The target is the vitamin B12 import ATP-binding protein BtuD from Escherichia coli.

Target sequence: MSIVMQLQDVAESTRLGPLSGEVRAGEILHLVGPNGAGKSTLLARMAGMTSGKGSIQFAGQPLEAWSATKLALHRAYLSQQQTPPFATPVWHYLTLHQHDKTRTELLNDVAGALALDDKLGRSTNQLSGGEWQRVRLAAVVLQITPQANPAGQLLLLDEPMNSLDVAQQSALDKILSALCQQGLAIVMSSHDLNHTLRHAHRAWLLKGGKMLASGRREEVLTPPNLAQAYGMNFRRLDIEGHRMLISTI

Starting binder: EKEEYLRLLEEVKEEDPEDYKSFLSFLEKHKKALLKLLETGSAKYIPKEYRSDPLFVKNVAKIAYYYFN

All structures and outcomes here are computed predictions, not measurements.

Round 1 makes the swap p.Arg51Tyr in a binder loop, where arginine only grazes the target's Met49. The change is predicted to be tolerated, and the starting design remains the current lead. Tyrosine rests more fully against Met49, but the binder's Asp53 loses its hydrogen bond to target His97, among other shifts, so gains and losses may cancel.

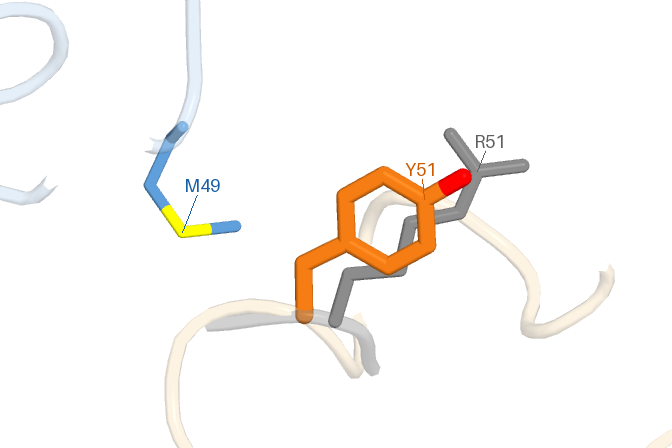
The swap p.Arg51Tyr beside target Met49, with the old side chain gray, the new one orange and the target residue blue. Here and below, any dashes link polar atoms that lie close in one sampled model; a bond that most other predictions lack is treated as absent in the text.

Round 2 tries p.Tyr50Asn in the same loop, replacing a ring that lies against target Pro85. The variant scores below the current lead and is dropped. Asparagine hardly reaches the proline, and new salt bridges from binder helix 1 do not make up the difference. An aromatic face probably covers the nonpolar proline ring better than a short amide can.

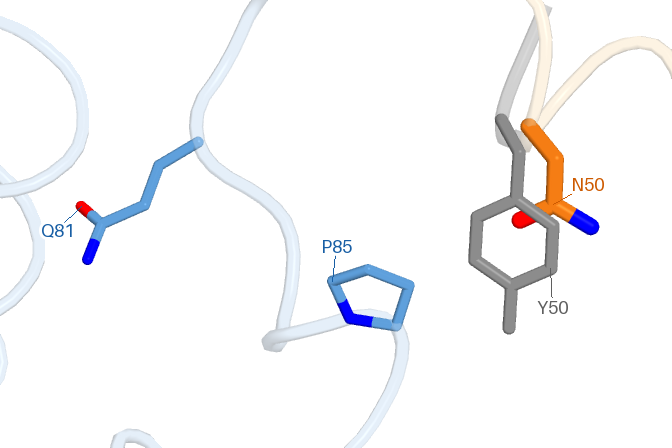
The swap p.Tyr50Asn with target Gln81 and Pro85.

Round 3 combines p.Glu15His in helix 1 with p.Asp19Phe and p.Ser22Asp in helix 2. Binder Glu15 touches and hydrogen-bonds to target Trp91. Binder Asp19 lies along target Ala87, Thr88 and Pro89 and hydrogen-bonds to Ser123, while binder Ser22 bonds to the backbone of Ala87. The set is predicted to be severely damaging and is discarded. No reliable bound arrangement emerges, so there are no new contacts to read. Disrupted hydrogen bonding is a plausible cause, but no single swap can be blamed.

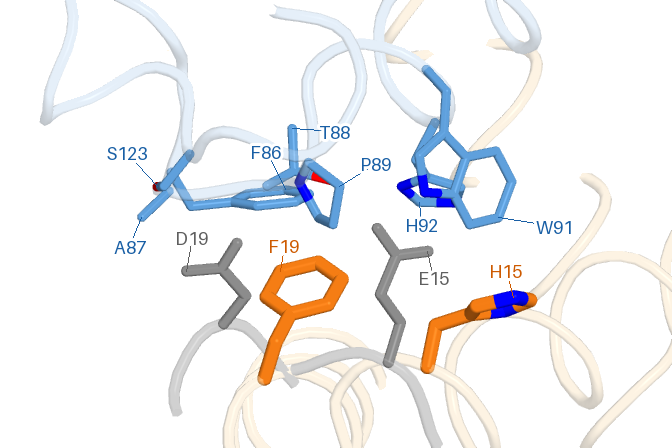
The swaps p.Asp19Phe and p.Glu15His, with target residues including Ala87, Pro89, Trp91 and Ser123.

Round 4 introduces p.Leu55Ala in helix 3, where leucine sits against target His97, His99 and Gln143. The result is about level with the current lead, which keeps its leucine. Alanine gives up the histidines, retains Gln143 and meets target Ala72. New hydrogen bonds, from binder Gly41 to target Ala68 and from binder Asp53 to Gln143, may compensate.

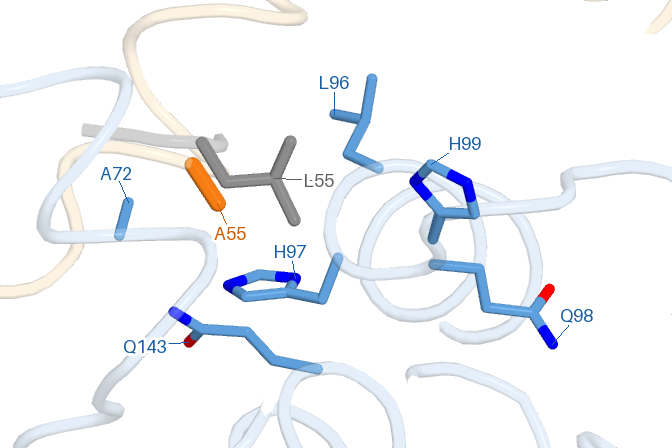
The swap p.Leu55Ala, with target residues including Ala72, His97, His99 and Gln143.

Round 5 applies p.Val12Leu to a helix 1 residue that contacts target Pro89, Trp91 and His92. This is predicted to be advantageous, and the variant becomes the current lead. Leucine keeps Pro89 and His92 but leaves Trp91, while binder Asp16 now reaches Pro89. The longer hydrophobic side chain may seat the helix better against this patch of rings.

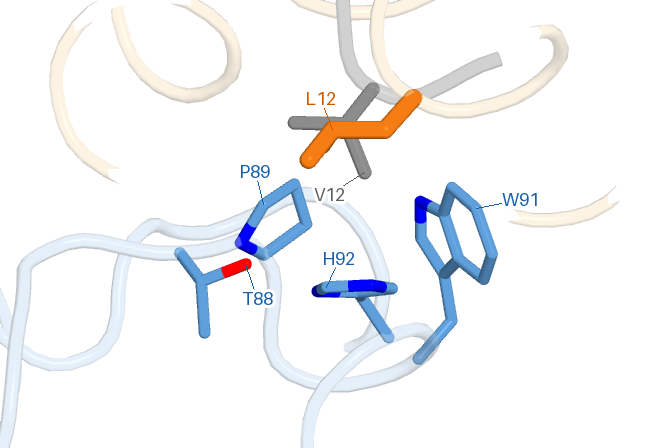
The swap p.Val12Leu with target Thr88, Pro89, Trp91 and His92.

Round 6 tests p.Phe23Met in helix 2, where phenylalanine meets target Phe86 and His92. It scores above the current lead and is carried forward. Methionine keeps the same partners, and the additions appear elsewhere: binder Asp16 hydrogen-bonds to target Ser123, and target Thr69 gains packing from binder Leu37 and a backbone hydrogen bond with binder Gly41. A flexible chain in place of a rigid ring may let the whole binder settle more closely.

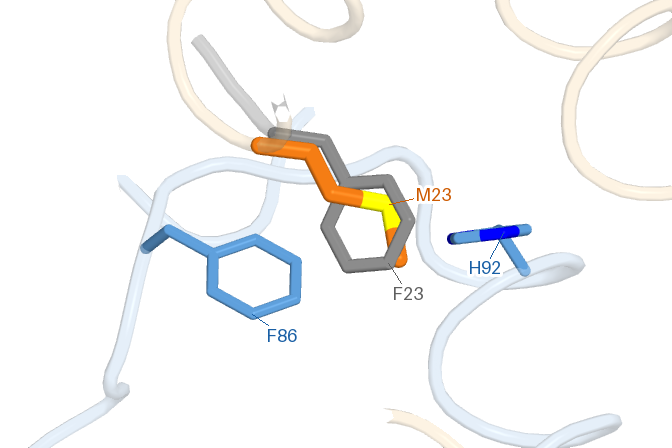
The swap p.Phe23Met with target Phe86 and His92.

Round 7 brings together p.Glu15Phe, p.Ser52Ala and p.Val57Met. Binder Glu15 hydrogen-bonds to target Trp91, the binder's loop residue Ser52 touches target Tyr77, and Val57 in helix 3 has no consistent partner. The combination is predicted to be advantageous and takes over as the current lead. Phenylalanine lies against target Pro89, Trp91 and Gly121, alanine stays on Tyr77, and methionine just brushes target Pro85. Aromatic cover for the proline and tryptophan is an appealing explanation, although this round cannot separate the swaps.

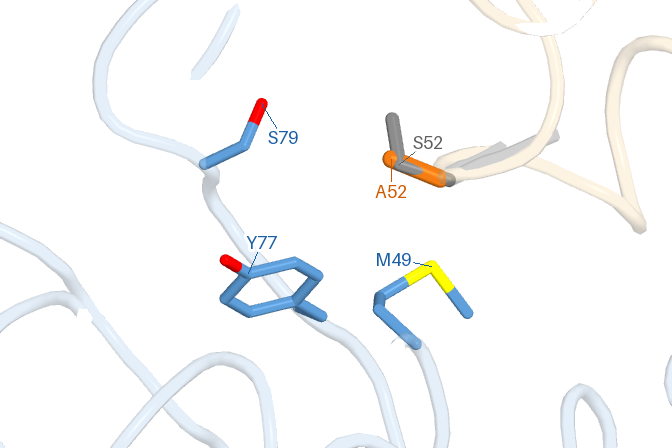
The swap p.Ser52Ala with target Met49, Tyr77 and Ser79.

Round 8 places p.Glu4Tyr near the start of helix 1, where glutamate leans on target Lys101. The swap is predicted to be tolerated but is not kept. Tyrosine only skims target Thr95. Binder Tyr5 and Leu8 both leave Lys101, finding target Asp100 and His92 respectively, which suggests that this edge of the interface can trade partners at little cost.

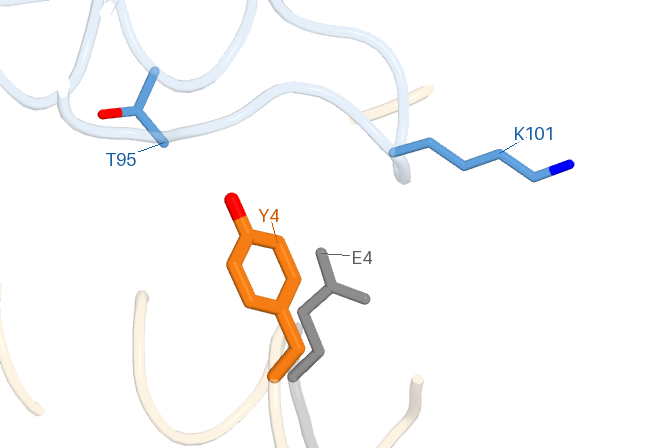
The swap p.Glu4Tyr with target Thr95 and Lys101.

Round 9 makes p.Lys58Gln in helix 3, where lysine rests on target Thr69. It scores about the same, leaving the current lead in place. Glutamine holds the same contact, so the positive charge seems unnecessary here.

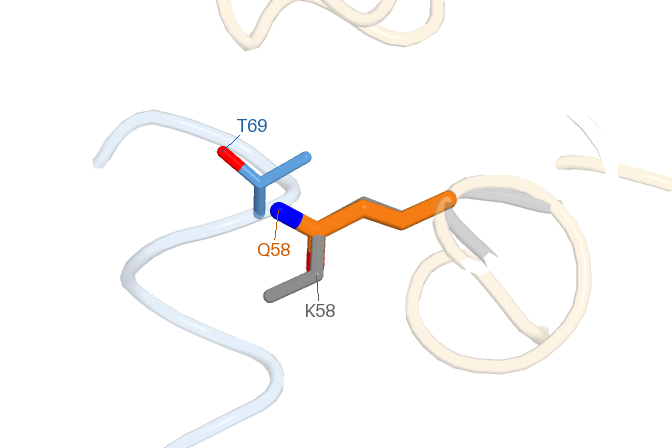
The swap p.Lys58Gln with target Thr69.

Round 10 repeats p.Leu55Ala on the current lead, whose leucine still contacts target His97, His99 and Gln143. The variant scores far below it and is rejected. No dependable complex is modelled. A swap tolerated in the starting design thus becomes costly after the intervening changes. Perhaps the binder can no longer make the adjustments seen in round 4, but the contacts do not establish why.

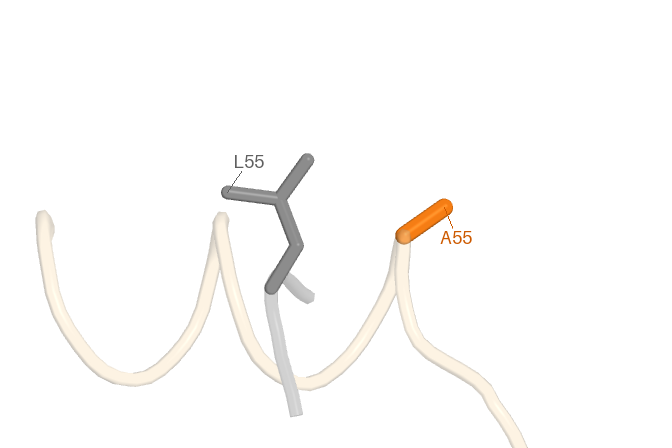
The swap p.Leu55Ala, with the old binder overlaid on the new pose and no target residue near enough to draw.

Round 11 tries p.Leu12Ser, replacing the helix 1 leucine that lies against target Pro89 and His92. This is predicted to be strongly damaging, and leucine stays. The binder has no convincing placement on the target. Together with round 5, the result suggests that the site needs hydrophobic bulk, which a small polar serine cannot supply.

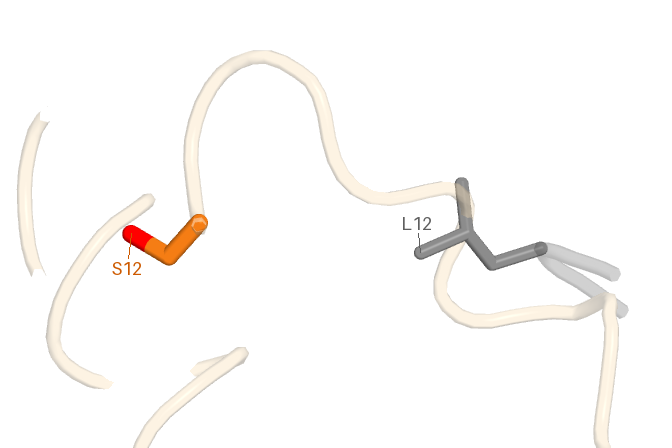
The swap p.Leu12Ser, with the old binder superimposed on the new pose and no target residue within drawing range.

Round 12 puts p.Phe56His into helix 3, where phenylalanine nestles among target Pro85, Phe86, Tyr93, Leu96 and His97. The prediction is that it is tolerated, and the current lead is unchanged. Histidine retains all of these except Phe86, while binder Met57 presses more firmly on Pro85. A flat ring may be enough to fill the site, even a smaller and more polar one.

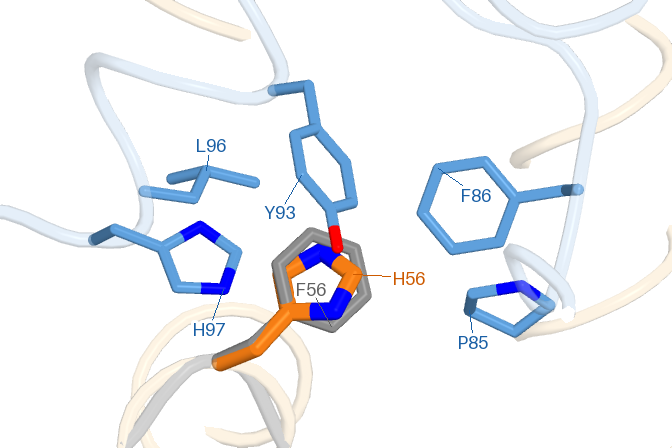
The swap p.Phe56His with target Pro85, Phe86, Tyr93, Leu96 and His97.

Round 13 tests p.Ala52Trp at the loop position touching target Tyr77. It scores below the current lead and is set aside. Tryptophan leaves Tyr77 for target Met49, Ser79, Gln81 and Gln82, while binder Leu37 and Gly41 lose their hold on target Thr69. The bulky ring probably shifts the binder, gaining local contacts at the expense of the wider fit.

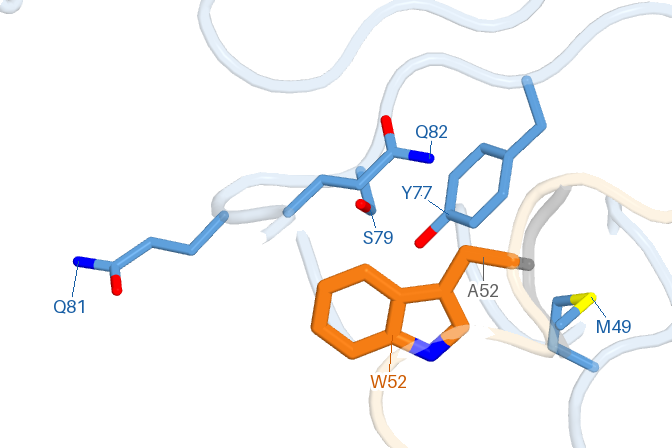
The swap p.Ala52Trp with target Met49, Tyr77, Ser79, Gln81 and Gln82.

Round 14 applies p.Ala52Ser, restoring the starting residue where alanine meets target Tyr77. The outcome is essentially unchanged, and alanine is retained. Serine touches Tyr77 as well, so either small residue appears to fit. The gain in round 7 therefore probably comes from p.Glu15Phe, p.Val57Met or both.

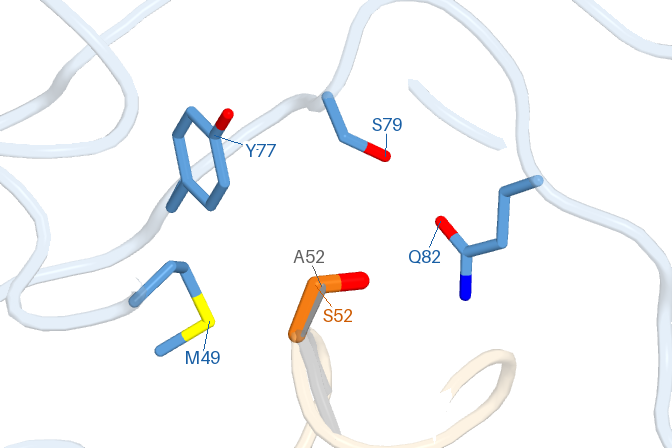
The swap p.Ala52Ser with target Met49, Tyr77, Ser79 and Gln82.

Round 15 combines p.Leu12Val, p.Ala52Gly and p.Leu55Phe. On the target, the first position contacts Pro89 and His92, the second Tyr77, and the third His97, His99 and Gln143. Together the swaps are predicted to be damaging, and none is kept. Valine trades Pro89 for target Trp91, glycine leaves Tyr77 and only grazes target Met49 and Gln82, and phenylalanine adds target Gln98. Binder Asp53 also loses its hydrogen bonds to Gln82 and His97. Undoing round 5 and loosening the loop could both contribute, but the individual effects are unresolved.

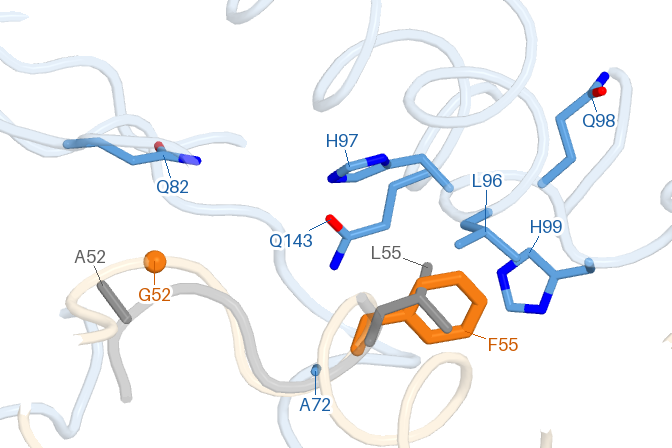
The swaps p.Leu55Phe and p.Ala52Gly, with target residues including Gln82, His97, Gln98, His99 and Gln143.

The best design overall is the one from round 7, carrying p.Val12Leu, p.Glu15Phe, p.Phe23Met, p.Ser52Ala and p.Val57Met. It scores far above the starting design, and its interface is predicted with confidence.

Final binder: EKEEYLRLLEELKEFDPEDYKSMLSFLEKHKKALLKLLETGSAKYIPKEYRADPLFMKNVAKIAYYYFN

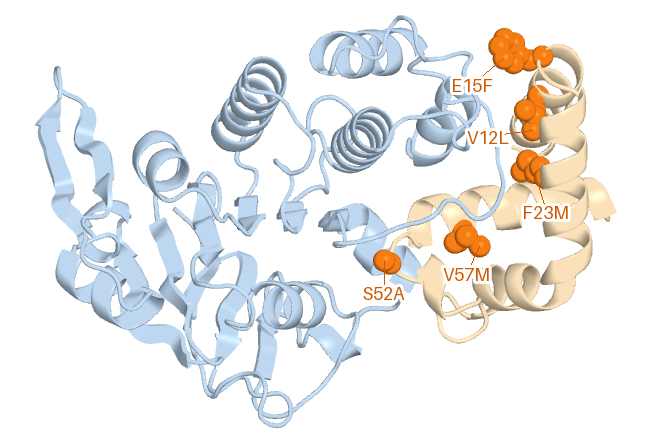
The whole final complex, with the target pale blue, the binder pale orange and the side chains that differ from the start as orange spheres.

The predictions favor a binder that covers BtuD's ring-rich stretch from Pro85 to His97 with well-fitted nonpolar side chains. On the binder, that means leucine over valine at position 12, methionine over phenylalanine at 23, and tyrosine over asparagine at 50. Phenylalanine at 15 and methionine at 57 are supported only jointly. Position 56 accepts either a phenylalanine or a histidine ring, position 52 suits alanine or serine, and leucine is the safest choice at 55. Binder Asp19, Asp53 and Asn59, along with the Gly41 backbone, supply modelled hydrogen bonds around this core, although none is tested alone. Positions 4, 51 and 58 each tolerate the swap tried.

The predictions argue against a small polar residue at binder position 12, a short amide at 50, a bulky ring at 52, and the joint replacement of polar residues at 15, 19 and 22 tried here. They also caution against trimming binder Leu55 to alanine, a swap that appears harmless in the starting design but is predicted to be severely damaging in the improved one.